Interviewer: This site on a polynucleotide kinase from Cytophagales is mostly loop, and it mixes aromatic rings with polar and positively charged groups. How does a binder cover the rings without stranding the charges away from water? We have a 63-residue minibinder to work with.

The target sequence is MKTASYPIIFLDIDGVLCTQNQWKADVIAEDGYSEFNAKCIENLNRLIEQTKAKVILTSSRRINKTVDEFGAILKRRGFHGQIVGKINEKTELDSSSRSEEIVGWLERNGVPDKYVILDDDTRLAQLGESYLPHWVRTIYHRGLDEEALQRALQILND

The starting binder is NNFNLEDEEDDDLELMANDLEDEDLEELMEYAEEQWRYIRRVRGGSPRIARAMRIIRRVLRRR

Designer: It begins with hydrophobic side chains around the target's Trp23 and acidic ones facing the target's Lys24, Arg137 and Arg142. Every structure and every effect on binding here is computed, a judgment from a predicted interface rather than a measurement.

Interviewer: What happens with N1G+E9D+M16F+A17L?

Designer: It ranks lower than the starting design, our incumbent, and has no reliable docked position. Of the replaced binder residues, only Met16 makes substantial contact, lying against the target's Trp23 and His141. A rigid ring may fit there less well than flexible methionine, but the substitutions can't be separated.

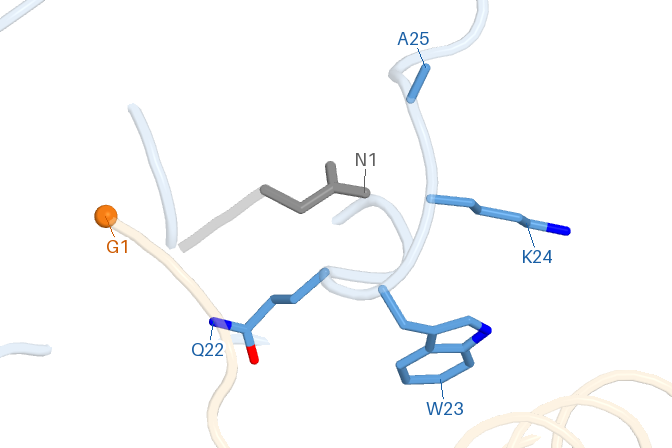
N1G overlaid on the earlier pose near target Gln22 and Trp23, with the old side chain gray, the new orange and the target's residues blue. In every panel, a dashed line is a polar contact in that particular model; a bond that most other predictions lack is treated as absent in the text.

Interviewer: And L28Q alone?

Designer: Predicted affinity falls, and the placement becomes uncertain. Leu28, in the binder's second helix, rests on the target's Trp23. Glutamine's polar amide is probably a poor cover for that indole ring.

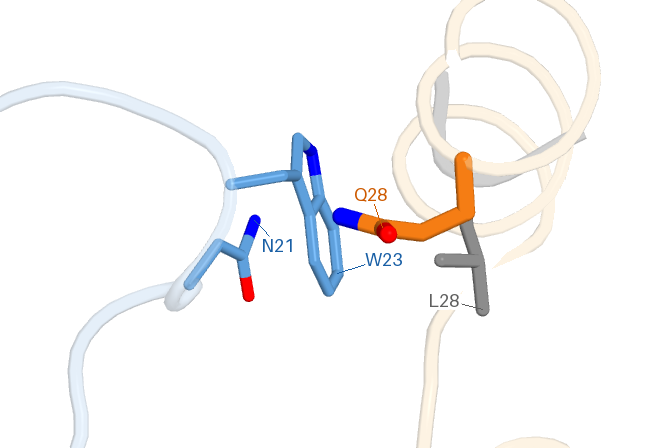
L28Q overlaid on the earlier pose, beside target Asn21 and Trp23.

Interviewer: How about N1L+F3M+L20I+L28K?

Designer: This mutant scores below the incumbent, with no trustworthy pose. The binder's Phe3, Leu20 and Leu28 all meet the target's Trp23, so much of that pocket changes together. Lysine's charge is a plausible culprit, though it isn't isolated.

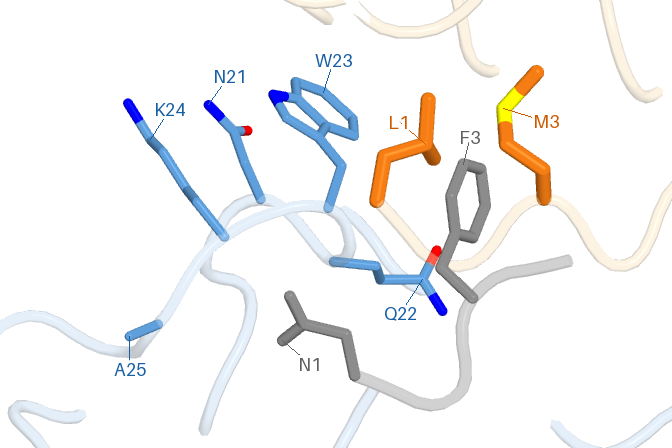
F3M and N1L overlaid on the earlier pose, near target Gln22 and Trp23.

Interviewer: What does D19F do?

Designer: Computed binding goes down, and the docking is unresolved. Asp19, in the binder's first helix, hydrogen-bonds to the target's His141 and forms a salt bridge with its Arg142. Phenylalanine can do neither, which likely explains the loss.

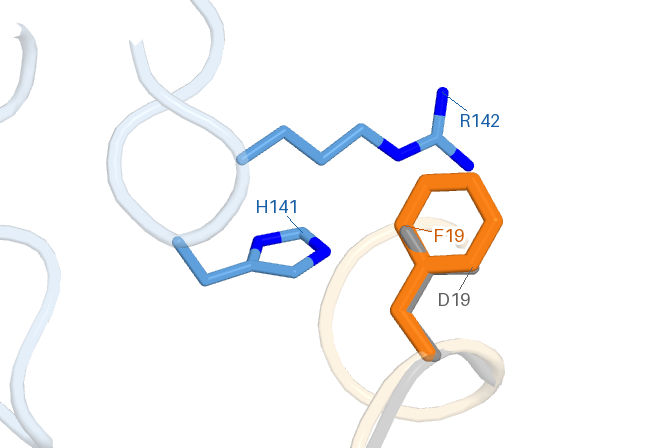
D19F overlaid on the earlier pose, beside target His141 and Arg142.

Interviewer: And the neighboring substitution, L20F?

Designer: It ranks lower, without a dependable pose. Leu20 sits in the loop between the binder's first two helices and touches the target's Trp23. Phenylalanine is hydrophobic too, so I suspect its size or flat shape.

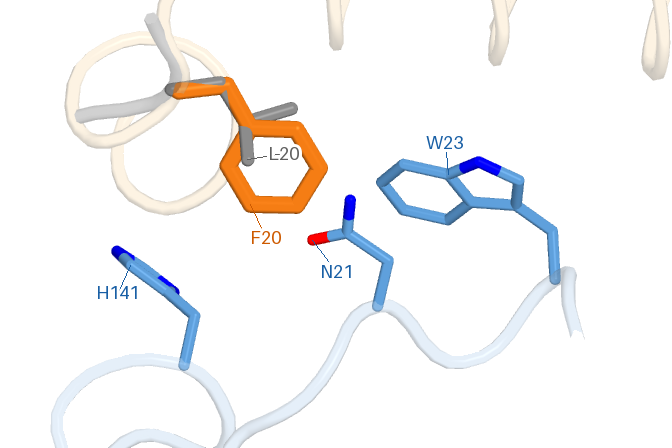
L20F overlaid on the earlier pose, near target Asn21, Trp23 and His141.

Interviewer: What about N1Y+L15G+L28W+Y31I?

Designer: Predicted affinity drops, and the binder finds no clear position. Its Leu15 lies across the target's Ile139, His141 and Arg142; glycine removes that side chain and tends to weaken helices. The binder's Leu28 and Tyr31, both against target Trp23, also change shape, so blame may be shared.

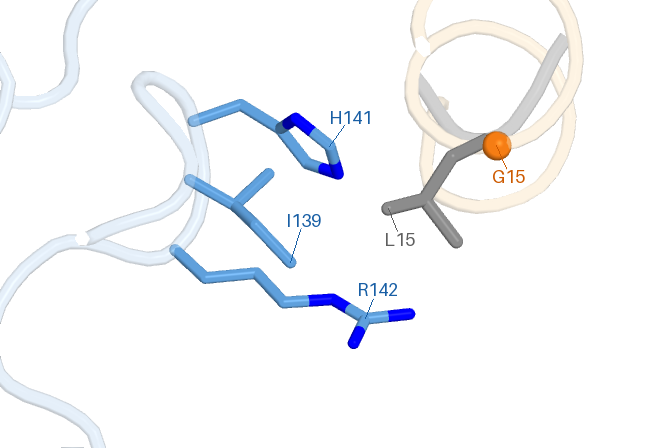
L15G overlaid on the earlier pose, facing target Ile139, His141 and Arg142.

Interviewer: How does D19E+A52K fare?

Designer: It scores above the starting design and becomes the incumbent. The pose shifts. The binder's Glu19 trades the salt bridge with target Arg142 for one with Arg137, touches Ile139 and makes a backbone hydrogen bond with His141. The binder's Asp12 switches from target Arg137 to Arg123, and its Leu15 leaves target Ile139 and Arg142. Position 52, in the binder's third helix, stays clear of the target. Glutamate's longer reach is thus the likelier cause, though it isn't tested alone.

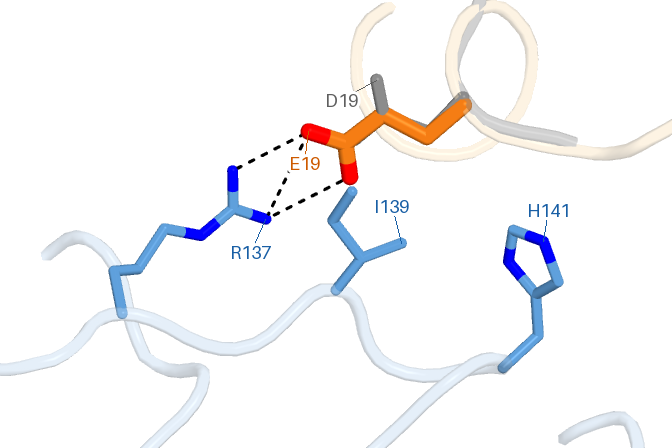
D19E with the old binder overlaid on the new pose, near target Arg137, Ile139 and His141.

Interviewer: What comes of Y31W?

Designer: Computed binding is about level, so the incumbent stays. Either ring, projecting from the binder's second helix, lies against the target's Trp23, suggesting room for different large aromatics. The binder's Leu20 loses a contact with target His141 at no evident cost.

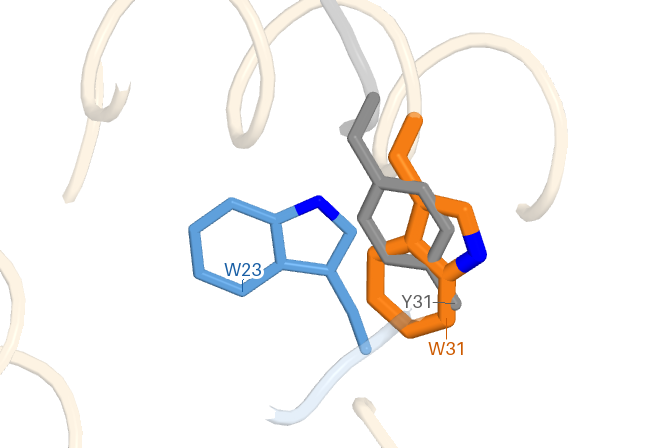
Y31W beside target Trp23.

Interviewer: And N1Y+F3L+E27N+L28Y?

Designer: That mutant ranks far lower, with no credible pose. In the incumbent, the binder's Glu27 hydrogen-bonds to target Asn21 and pairs with target Lys24. Neutral asparagine cannot keep the salt bridge. The binder's Phe3 and Leu28 change around target Trp23 as well, so either packing or charge could be responsible.

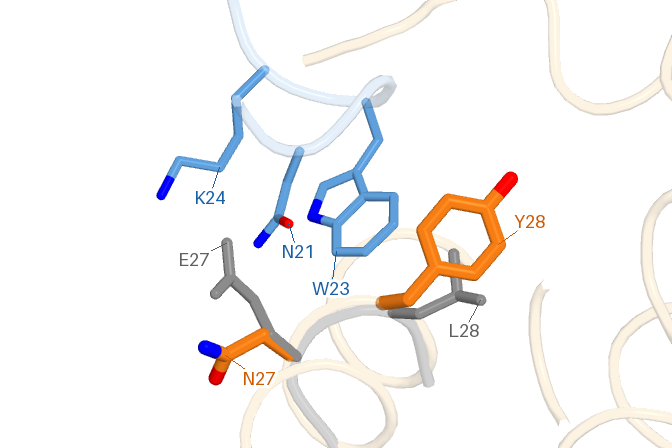
E27N and L28Y overlaid on the earlier pose, near target Asn21, Trp23 and Lys24.

Interviewer: What is the effect of E8Y?

Designer: Predicted affinity rises sharply, making this the incumbent. Glu8, in the binder's opening loop, has no lasting contact, and Tyr8 only grazes the target's Gln22 and Tyr140. But the pose shifts again: the binder's Asp12 returns to target Arg137, Leu15 gains target His141 and Arg142, and Glu19 leaves target Arg137 and Ile139 to pair with Arg142. Tyrosine's own contacts hardly explain the gain. It may work by favoring this arrangement.

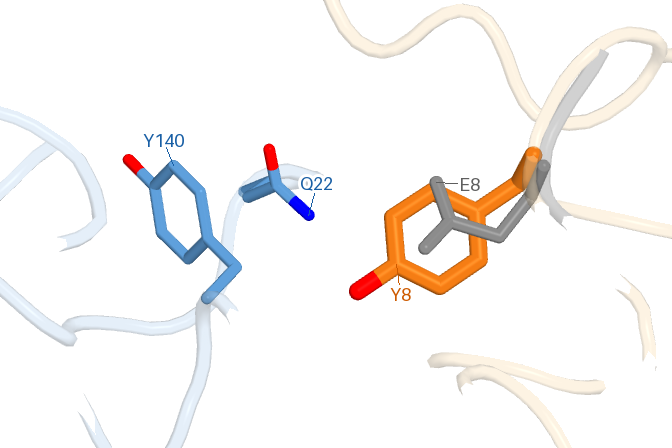
E8Y with the old binder overlaid on the new pose, near target Gln22 and Tyr140.

Interviewer: What about N1S?

Designer: It ranks about the same and isn't kept. At the binder's tip, Asn1 brushes the target's Gln22 and Trp23, and Ser1 brushes just Gln22. Such light contact apparently matters little.

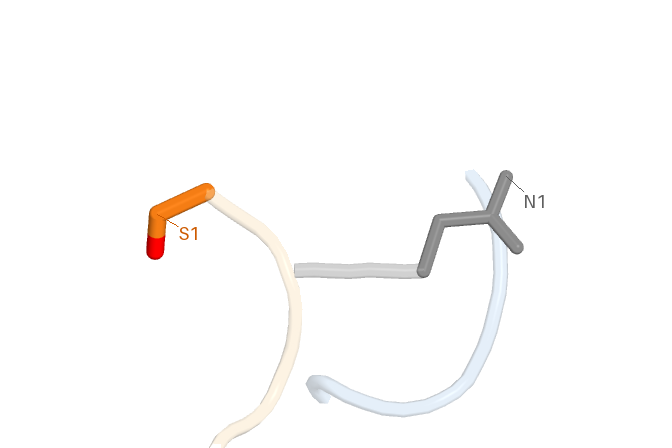
N1S with the old binder overlaid on the new pose, and no target residue close enough to draw.

Interviewer: And F3A+L20K+L28N+Y31H?

Designer: Computed binding goes down steeply, and no placement is convincing. All the replaced binder residues touch the target's Trp23. Making them smaller or more polar presumably dismantles the hydrophobic pocket around that ring.

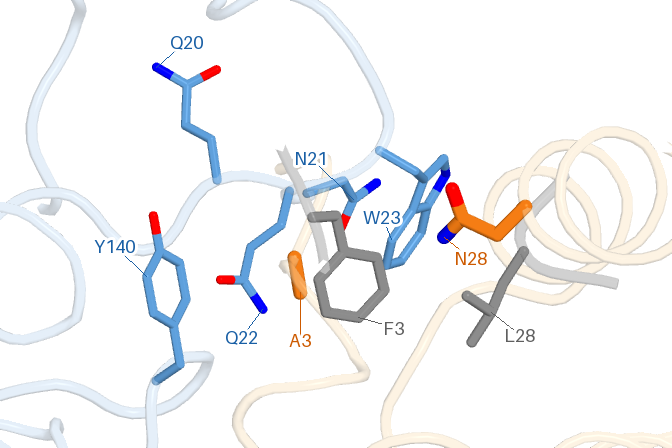
F3A and L28N overlaid on the earlier pose, near target Asn21, Gln22 and Trp23.

Interviewer: How does N1G+F3E+L5F+M16F come out?

Designer: Far below the incumbent, with the docking in doubt. Glutamate puts a charge where the binder's Phe3 covers target Gln22 and Trp23, and the binder's Met16 is again swapped for a ring. Either could hurt. The binder's Leu5 has no regular contact to lose.

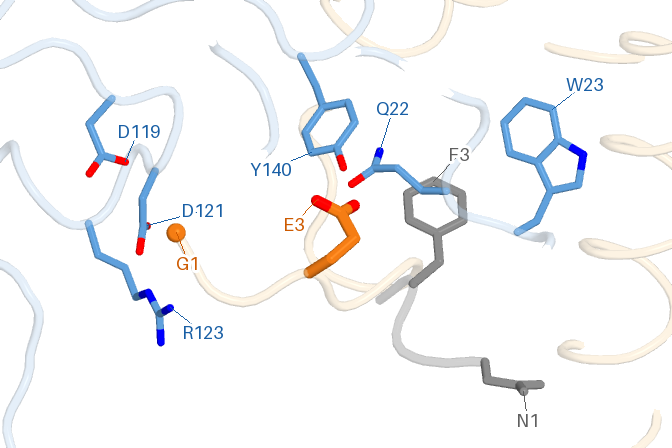
N1G and F3E overlaid on the earlier pose, with target Gln22, Trp23 and Tyr140 among the residues nearby.

Interviewer: What does D11E+E34R change?

Designer: Predicted affinity holds roughly steady, and the incumbent remains. Neither position, in the binder's first and second helices respectively, engages the target before or after, which may be why even a charge reversal passes. The binder's Asn1 gains a hydrogen bond to the backbone of target Gln22, without clear benefit.

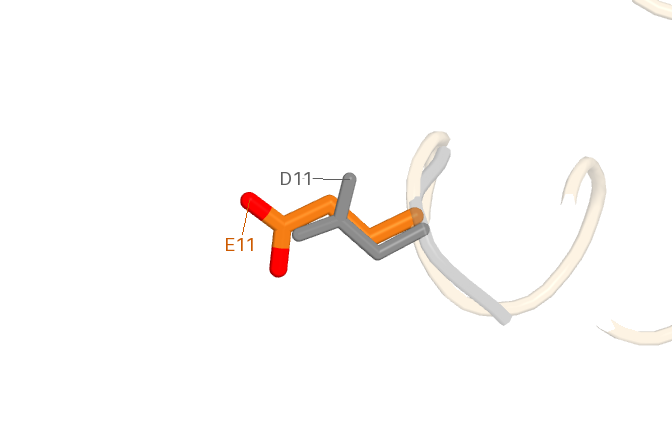
D11E, with no target residue close enough to draw.

Interviewer: And L28F+Y31S?

Designer: This mutant scores far below the incumbent. Yet both new side chains still touch the target's Trp23, and the binder's Tyr8 adds a hydrogen bond to target Gln22, so the contacts alone don't explain it. Serine may cover too little of the indole, or phenylalanine may fit leucine's space badly.

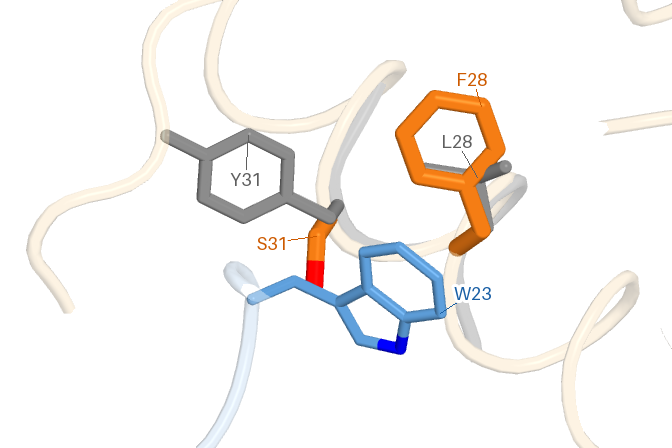
L28F and Y31S around target Trp23.

Interviewer: What happens with E19R+L20V+D24N+Y31F?

Designer: It ranks much lower, and its pose is unreliable. Arginine at binder position 19 would face the target's Arg142, turning attraction into likely repulsion. The binder's Asp24, which bonds to target Asn21 and Lys24, loses its charge, while the binder's Leu20 and Tyr31 are trimmed beside target Trp23. No single cause can be separated.

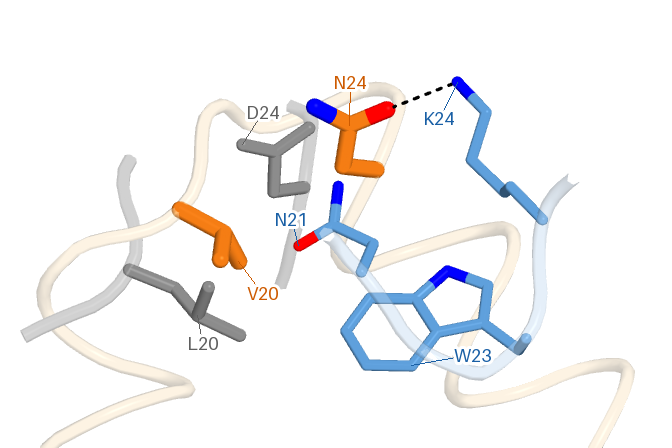
D24N and L20V near target Asn21, Trp23 and Lys24.

Interviewer: How about F3A+E27S?

Designer: Predicted affinity falls a long way. The binder's Ala3 still reaches target Gln22 but loses Trp23. Its Ser27 hydrogen-bonds to target Trp23, replacing the salt bridge to target Lys24, and its Tyr8 bonds to target Gln22. Those new hydrogen bonds seem unable to repay the lost ring contact and charge pair.

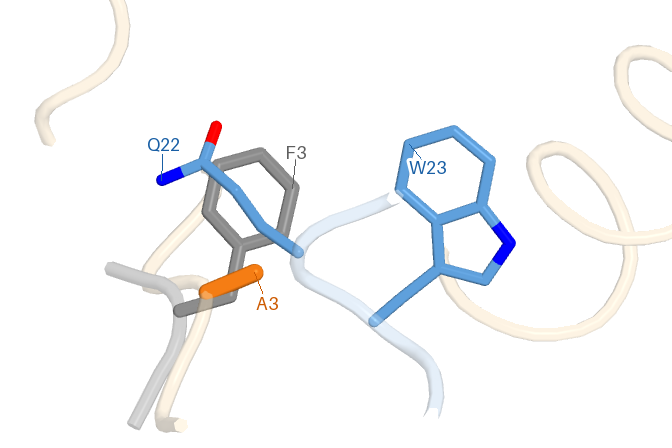
F3A beside target Gln22 and Trp23.

Interviewer: And N1S+E9H+D24A+E34R?

Designer: Computed binding goes up, and this mutant becomes the incumbent. The binder's Ser1 hydrogen-bonds to the backbone of target Gln22 and rests against Trp23. Its His9 touches target Thr122, as Glu9 does, and its Asp12 adds contact with target Ile139. The binder's Ala24 gives up aspartate's bonds to target Asn21 and Lys24, so those appear dispensable, while Arg34 stays off the interface. N1S and E34R make little difference in earlier mutants, which points to E9H, D24A or the combination.

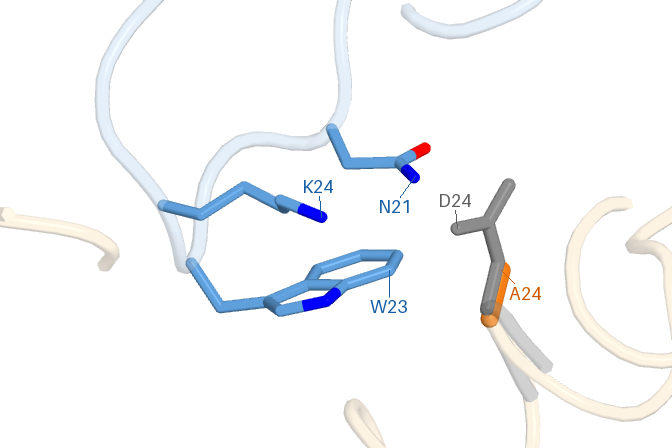
D24A near target Asn21, Trp23 and Lys24.

Interviewer: What about S1N+F3Y+M16F+A24D?

Designer: It scores well below the incumbent, a large loss, and has no secure pose. Binder positions 1 and 24 revert, Phe3 gains a hydroxyl near target Gln22 and Trp23, and Met16 becomes a ring between target Trp23 and His141. Every mutant carrying M16F loses, but always with other substitutions present.

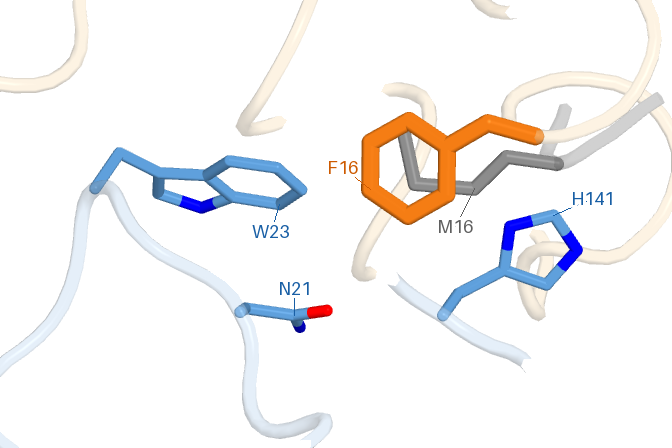
M16F near target Asn21, Trp23 and His141.

Interviewer: Which design comes out best overall?

Designer: The one carrying N1S+E8Y+E9H+D19E+D24A+E34R+A52K. It ranks far higher than the start, and its interface is confidently predicted.

Its sequence is SNFNLEDYHDDDLELMANELEDEALEELMEYAERQWRYIRRVRGGSPRIARKMRIIRRVLRRR

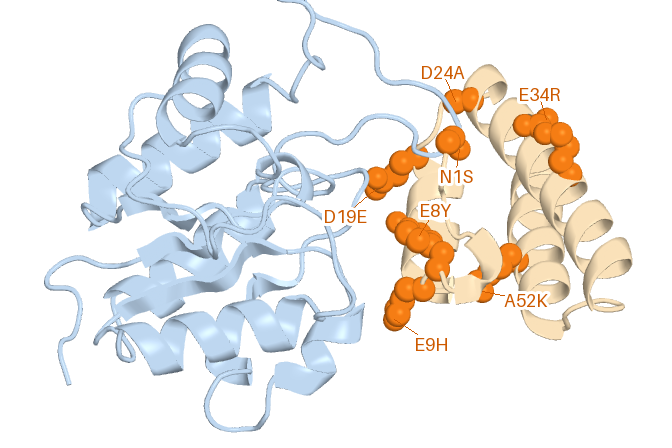
The final complex, with the target pale blue, the binder pale orange and side chains that differ from the start as orange spheres.

Interviewer: So what does this target want from a binder?

Designer: The predictions favor a close hydrophobic pocket around the target's Trp23, built from the binder's Phe3, Met16, Leu20, Leu28 and Tyr31. Single substitutions support leucine at 20 and 28 and allow tyrosine or tryptophan at 31. The case for Phe3 and Met16 rests on combined changes.

Beside that pocket, they favor binder Leu15 across target Ile139, His141 and Arg142, with acids meeting the positive charges: binder Asp12 to target Arg137, Glu19 to target His141 and Arg142, and Glu27 to target Lys24. Tyrosine is preferred over glutamate at binder position 8, although it isn't a firm contact in the final interface. The binder's Ser1, His9 and Ala24 suit the rim, without individual credit.

The predictions argue against making the pocket polar, shrinking its rings, swapping its leucines for aromatics or removing the acid at binder position 19. An added hydrogen bond is no sure gain if it comes at the cost of covering the target's Trp23.